The target was a DUF1652 domain-containing protein from Pseudomonas.

Target sequence: MYSKADIQRVLETAFLPSKCECVIGANDSFSVKLFNPESADVELYIAAIPLSELSTSRSIARLVLSLKEQRDLMGKMELSMKRLG

Starting minibinder sequence: QRYPIYLSSRERERLFRELARAVGRSPEEVEERYREIAERKDGDRPSLADLIALYEELVREAARRQ

Co-folded model of the target and the binder:
């Protein structure tokens, strides 16, 4: 069983140098914010996942990969938009 | 086990301006398409995946106009 602090540490480390802010709220919900390093504003976020879905190292790794995959897809879309313009 | 990932409102507004420019639409048209997605989701906020799919759809529509 991973502690809330362990999950936060894994996520924050996985996204360096990008800043990541993790919050575990009421009702055992889990939220993540990834910040734009240039603007210091939130870029991407996950709203309220049931903490029970993060009970194993495998589930935490899938979360990290999902965030990285989505960020990569967004970057590719932005490049595509620049080429069309 | 997909986790919905959302773009912040500030980044979404920037994305809509860039998307409109790239496909030859007004930002208002892009926002209307975004609202249509939310309506199909019973008002749930469109995810980043929904926005990427919208972009791909608008690109195909722009290609058909040429």
């Amino acid at each position: 069983m991973y502690s809330k602090a362990d999950i936060q540490r894994v996520l924050e480390t996985a996204f360096l140098p990008s800043k990541c802010e993790c919050v575990i709220g009421a009702n055992d919900s889990f939220s993540v914010k990834l910040f734009n390093p240039e603007s210091a504003d939130v870029e991407l976020y996950i709203a309220a996942i049931p903490l029970s879905e993060l009970s194993t190292s495998r589930s935490i790794a899938r979360l990290v990969l999902s965030l990285k995959e989505q960020r990569d897809l967004m970057g590719k879309m932005e490049l595509s938009m620049k080429r069309l313009g | 086990q997909r986790y919905p990932i959302y773009l912040s409102s500030r980044e979404r507004e920037r994305l809509f301006r860039e998307l409109a420019r790239a496909v030859g639409r007004s930002p208002e048209e892009v926002e209307e398409r975004y609202r249509e997605i939310a309506e199909r989701k019973d008002g749930d906020r469109p995810s980043l995946a929904d926005l990427i799919a919208l972009y791909e759809e608008l690109v195909r529509e722009a290609a058909r106009r040429q």

None of these binders was made or assayed, so all structures and effects on binding are predictions.

L15N ranked far worse than the starting design, which remained the template, the best design so far and the basis for the next variant. In the binder's first helix, L15 had rested against target M77 and M81. With asparagine there, no reliable bound arrangement emerged, perhaps because a short polar amide is a poor partner for methionines.

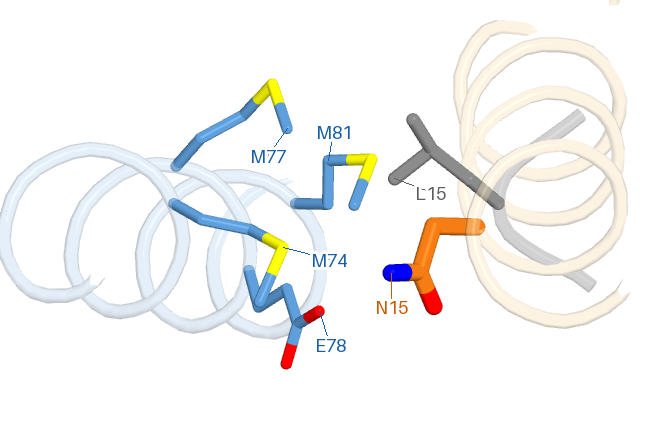
L15N laid onto the template's pose near target M77 and M81, with the old side chain gray, the new one orange and target residues blue. Only one of the repeated predictions is pictured each time, with dashes for its possible hydrogen bonds; the description keeps to bonds found in a majority of the models.

Y6D was a much poorer predicted binder and was discarded. Y6, in the binder's N-terminal loop, had lain against target Y45 and hydrogen-bonded to it backbone to backbone. The variant could not be placed with confidence. Aspartate offers no aromatic surface and favors extended conformations less, so it may have undermined both interactions.

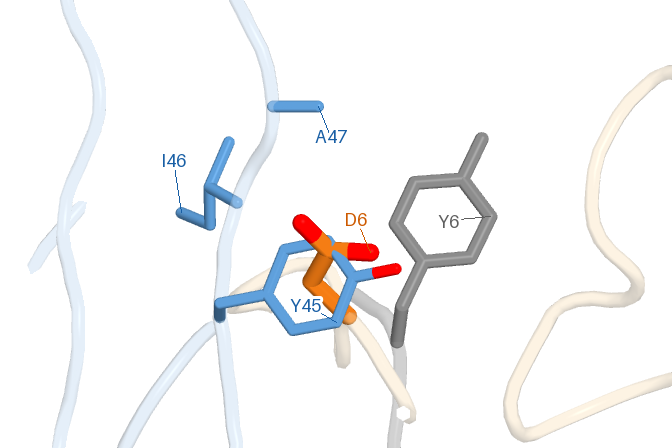
Y6D laid onto the template's pose beside target Y45, I46 and A47.

Y3F/R14K ranked about level with the template and was not adopted. In the binder's N-terminal loop, F3 kept the tyrosine's contacts with target I49 and L63 but lost that with E53. In the first helix, K14 did not maintain the arginine's salt bridge to target E78. Neither the hydroxyl nor the bridge appeared essential.

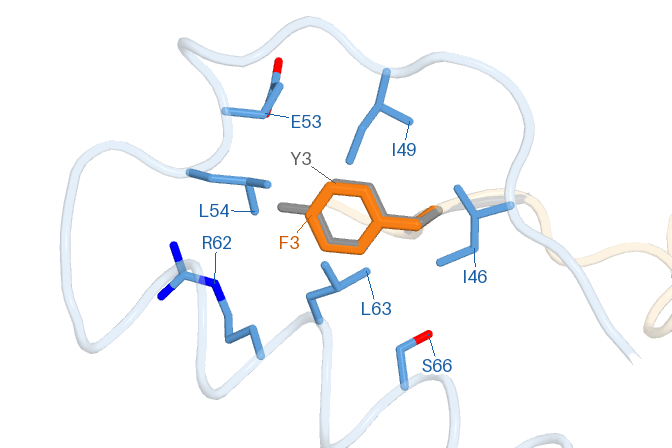
Y3F among target I49, E53 and L63.

I52F left the ranking essentially unchanged, and the template stood. In the binder's third helix, phenylalanine retained the contacts with target L73 and M77 and also reached M74. However, binder L48 lost its own contact with M74, and binder Y55 no longer packed against target S80. The larger ring seemed to redistribute the packing without improving it.

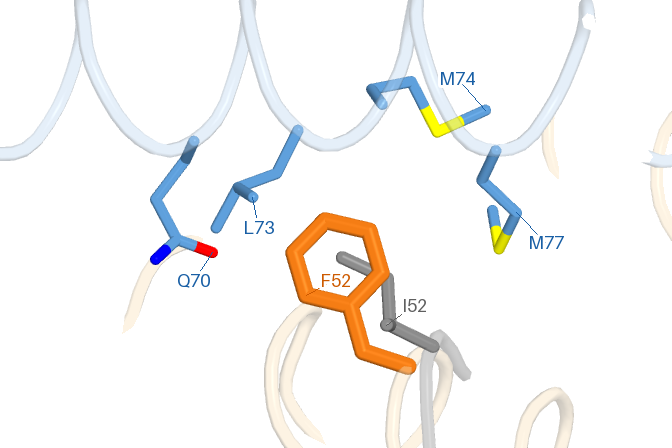
I52F beside target L73, M74 and M77.

P4A/S8E ranked worse and was dropped. Position 4 of the binder's loop only grazed the target, as either proline or alanine. S8 had hydrogen-bonded to the backbone of target V42 and paired through its own backbone with E43; E8 lay against V42 and Y45 but made neither bond. Binder I5 also lost contact with target I46. Disturbed pairing along the target strand was a plausible cause, although the two replacements were not separated.

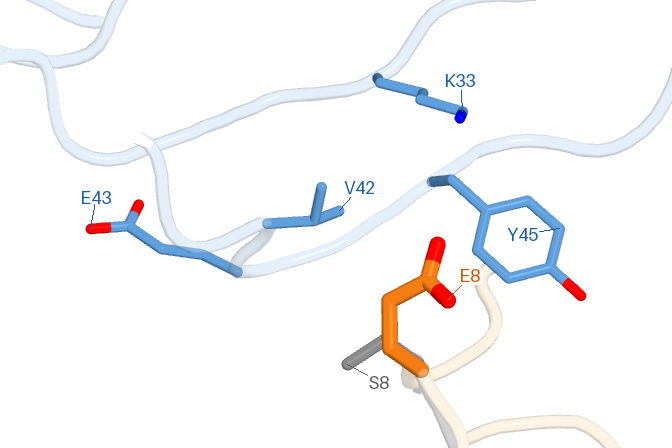
S8E near target V42, E43 and Y45.

V59Y was a far poorer predicted binder and was not kept. V59, in the binder's third helix, had only brushed target L84, whereas tyrosine packed against it, and binder L7 gained a contact with target L44. These added contacts did not explain the large decline.

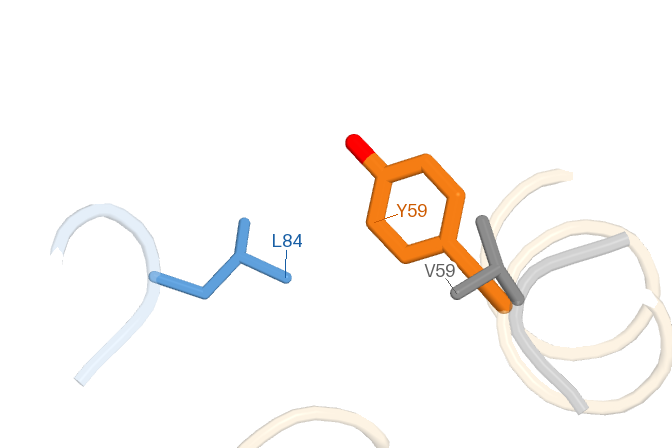
V59Y next to target L84.

E11K/L15Y ranked worse, so the template was retained. In the binder's first helix, E11 had hydrogen-bonded to target N36 while sitting close to the like-charged E43. K11 gave up that bond but formed salt bridges with target E43 and E78. Y15 kept the leucine's methionine contacts, reached target M74 and hydrogen-bonded to E78, while binder R14 lost its bridge to E78. The new side chains may have competed with R14, but the contacts gave no clear reason for the setback.

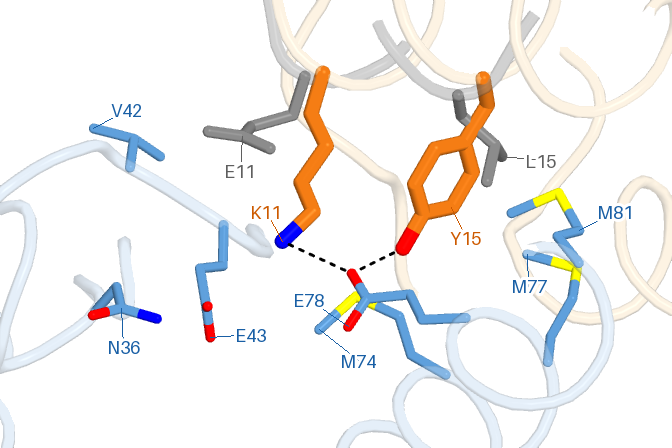
E11K/L15Y with target N36, E43, M74, M77, E78 and M81.

L7G ranked far below the template and was set aside. L7, in the binder's N-terminal loop, had touched target M74, and the glycine variant yielded no dependable complex. Removing the hydrophobic side chain altogether may have left this segment too poorly supported to lie along the target strand.

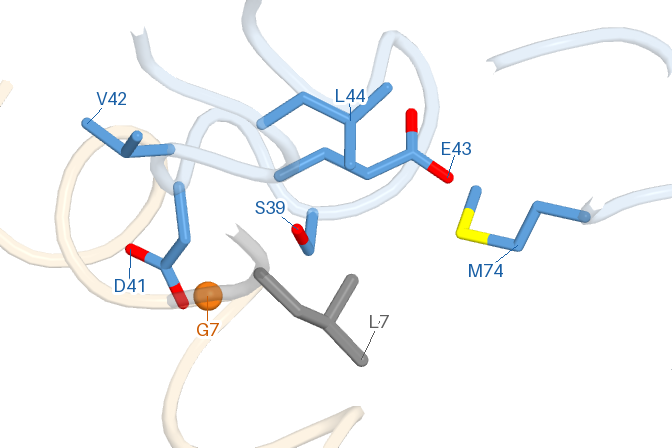
L7G laid onto the template's pose near target E43, L44 and M74.

Y3R was also discarded as a much poorer predicted binder. The binder's tyrosine had nestled against target I49, E53 and L63, and with arginine the binding position became uncertain. Since phenylalanine had been tolerated, this largely hydrophobic site probably suited an uncharged ring better than a flexible, charged chain, even with a glutamate nearby.

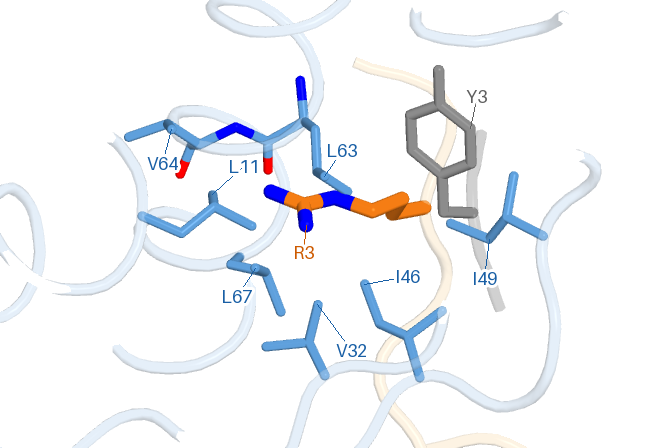
Y3R laid onto the template's pose near target I46, I49 and L63.

R21Q/Y55S ranked far worse and was not carried forward. R21, in the binder's first helix, had been only marginally in contact, and Q21 made no lasting contact. Y55, in the third helix, had spanned target M77, S80, M81 and L84 and hydrogen-bonded to S80, whereas serine reached only M77. Binder E18 also lost target M81, although V59 gained L84. Loss of the ring was the likelier cause, but it was not tested alone.

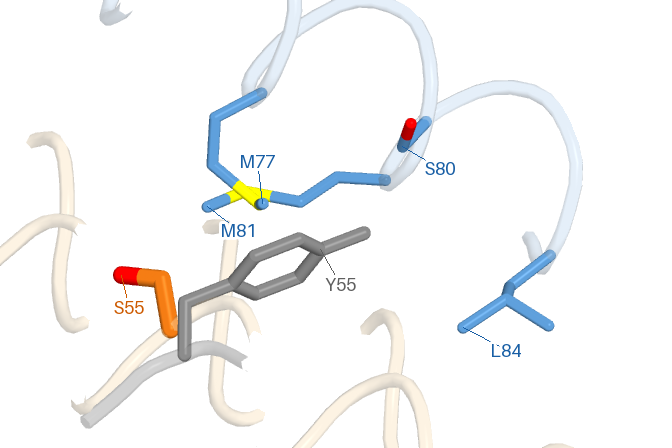
Y55S facing target M77, S80, M81 and L84.

L15Y/L48H was a far poorer predicted binder, and the template again stood. Binder L15 had covered target M77 and M81, while L48, in the third helix, had lain against target Q70 and M74. No credible pose was obtained. Histidine may have been too polar for its site, but Y15 had already appeared in a lower-ranking variant, so either replacement could have contributed.

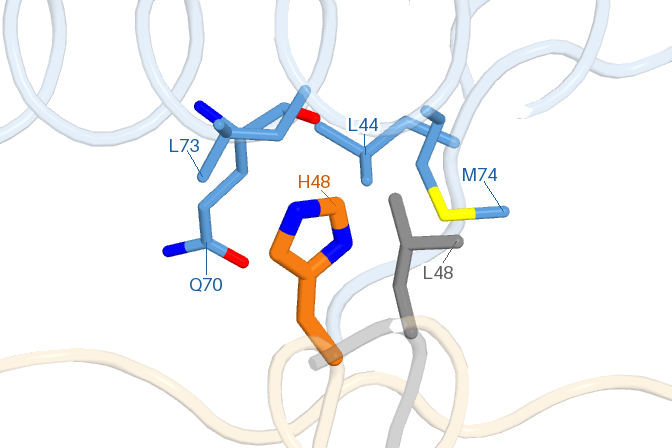
L48H near target L44, Q70, L73 and M74.

L7I/S8G ranked better and became the new template. In the binder's loop, I7 exchanged the leucine's packing on target M74 for light touches on E43, L44, Y45 and M74. G8 lost the serine's interactions with target V42 but, unlike E8, preserved the backbone bond to E43. Binder L15 shifted from target M81 toward E78. Isoleucine's preference for extended backbones and glycine's conformational freedom may have eased the fit along the strand, although neither could be credited individually.

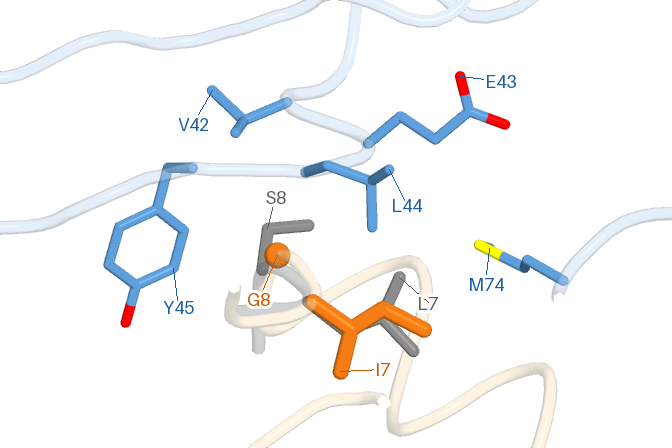
L7I/S8G alongside target V42, E43, L44, Y45 and M74.

I5V was a better predicted binder than this new template and succeeded it, carrying L7I/S8G forward. In the binder's loop, I5 had fitted between target L44 and I46 on the strand and S66, L67 and Q70 on the helix. Valine kept all of these except S66, and binder E11 regained its packing against target E43. Shorter by one carbon but still branched and hydrophobic, valine may have sat more comfortably in this groove.

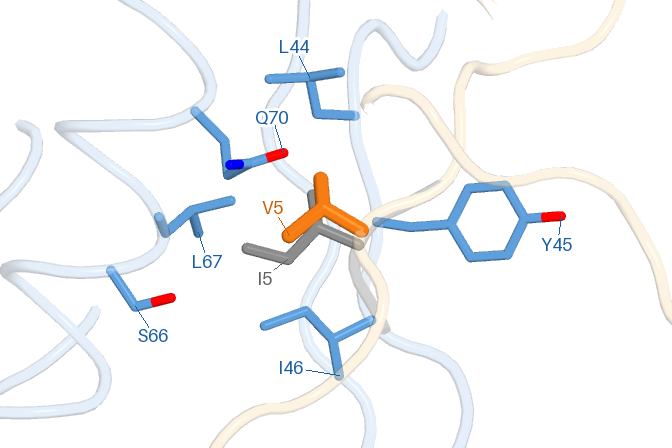
I5V among target L44, I46, S66, L67 and Q70.

D44P/L48F ranked worse and was dropped. Binder loop position 44 had no persistent target contact before or after. F48 kept the leucine's contacts with target L44, Q70 and M74 and added L73. Other contacts formed nearby, but binder Y55 lost the hydrogen bond it made in the template to the backbone of target M81. The ring may have displaced the third helix, or proline may have strained the preceding loop.

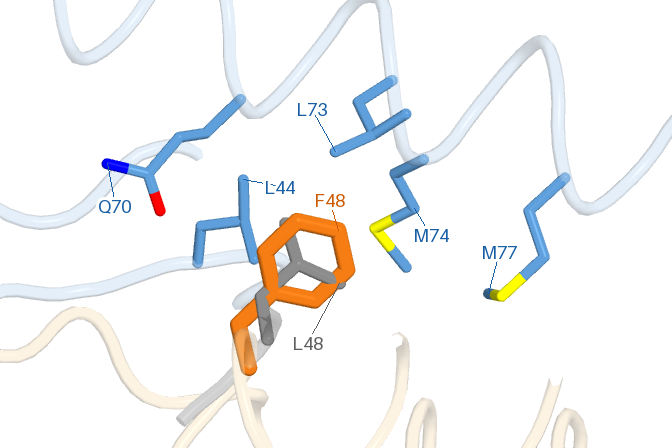
L48F near target L44, Q70, L73 and M74.

Y3F/E18M was neither a better nor a poorer predicted binder, and the template was kept. Binder F3 stayed against target I49 and L63, but lost I46 and the tyrosine's hydrogen bond to E53. In the first helix, M18 retained target M81, reached K82 and removed a negative charge near E78, although binder E11 now approached that glutamate. Any gains and losses apparently balanced.

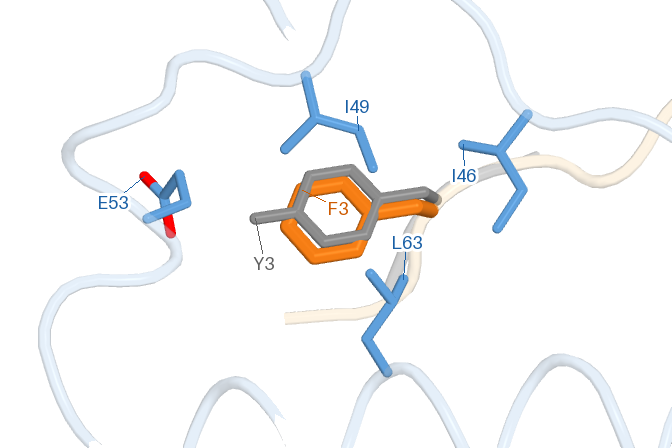
Y3F beside target I46, I49, E53 and L63.

P46R/L48F ranked below the template and was not adopted. Binder loop residue P46 had made no stable contact, and R46 merely took over the hydrogen bond to target Y45 from binder R45. F48 again added target L73, binder Y55 again lost its bond to the backbone of target M81, and binder I52 lost target M77. The repeated decline suggested that phenylalanine was too bulky here, though it was never tried alone.

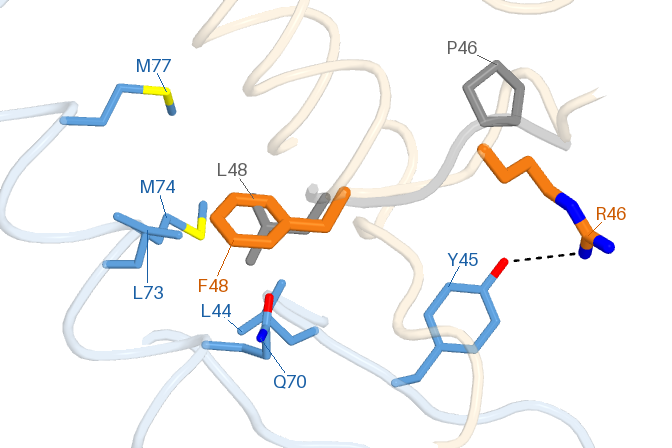
P46R/L48F with target L44, Y45, Q70, L73 and M74.

E18M/Y55F ranked much the same as the template, which stayed in place. Binder M18 again lay against target M81 and K82. F55 could not make the tyrosine's hydrogen bonds to target S80 and the M81 backbone, but it still covered M77, S80 and M81 and reached L84. Set beside the serine variant, this suggested that the ring mattered more than the hydroxyl.

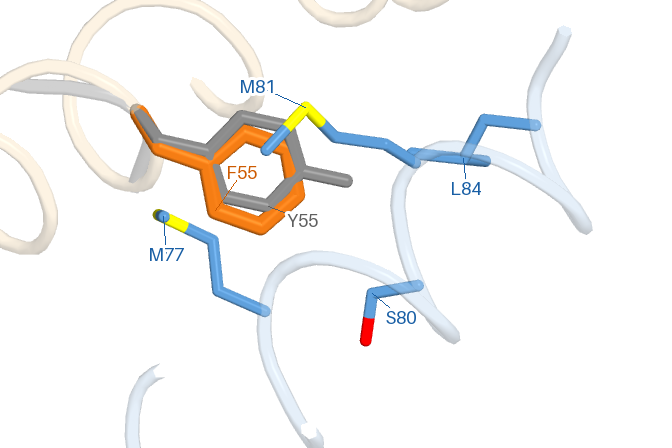
Y55F against target M77, S80, M81 and L84.

R21S/I52V made no appreciable difference to the ranking and was not retained. Binder R21 had skimmed target M81 and G85, and serine skimmed only G85. Binder V52 preserved the isoleucine's contacts with target L73 and M77. As phenylalanine had also been tolerated, position 52 appeared to accept hydrophobic side chains of quite different sizes.

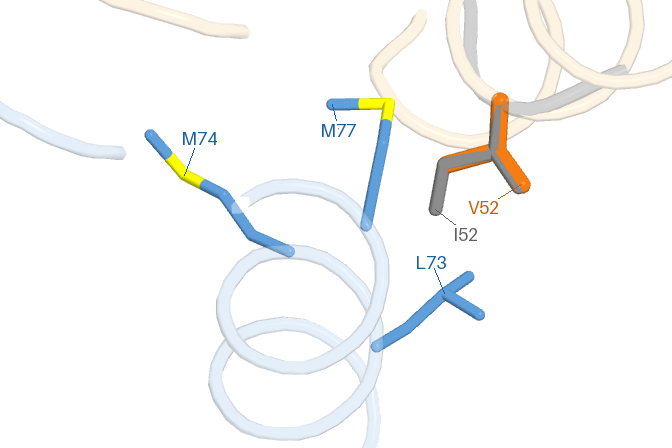
I52V beside target L73, M74 and M77.

The best design overall was therefore I5V/L7I/S8G, which ranked better than the starting design and had a confidently predicted interface.

Final sequence: QRYPVYIGSRERERLFRELARAVGRSPEEVEERYREIAERKDGDRPSLADLIALYEELVREAARRQ

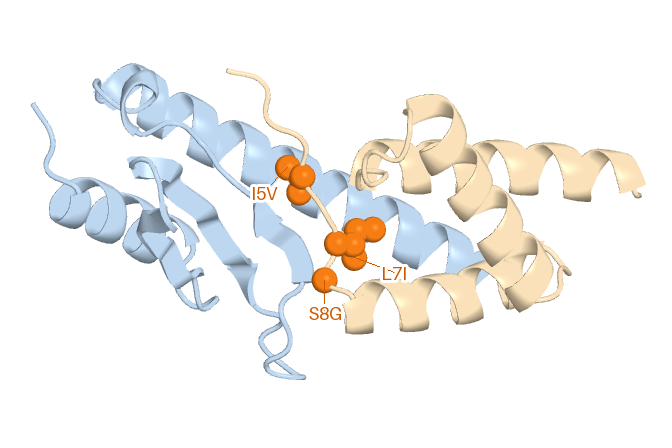
The final complex, with the target pale blue, the binder pale orange and the side chains that differ from the start as orange spheres.

The predictions favored a binder whose N-terminal loop ran along the target strand, with positions 6 and 8 bonded through the backbone to target Y45 and E43. This loop did best with an aromatic ring at 3 against target I49 and L63, valine at 5 in the groove around target L44, I46 and L67, tyrosine at 6, and isoleucine at 7 paired with glycine at 8. Against the target helix from Q70 to L84, the predictions favored leucine at binder positions 15 and 48, a hydrophobic residue at 52, an aromatic ring at 55 and valine at 59. Binder positions 14, 18 and 21 appeared more permissive.

The predictions disfavored arginine at binder position 3, aspartate at 6, glycine at 7, asparagine at 15 and tyrosine at 59. Evidence from paired replacements also weighed, less conclusively, against glutamate at 8, tyrosine at 15, histidine or phenylalanine at 48 and serine at 55. Overall, they favored preserving the backbone pairing and well-fitted hydrophobic side chains over adding contacts with larger residues.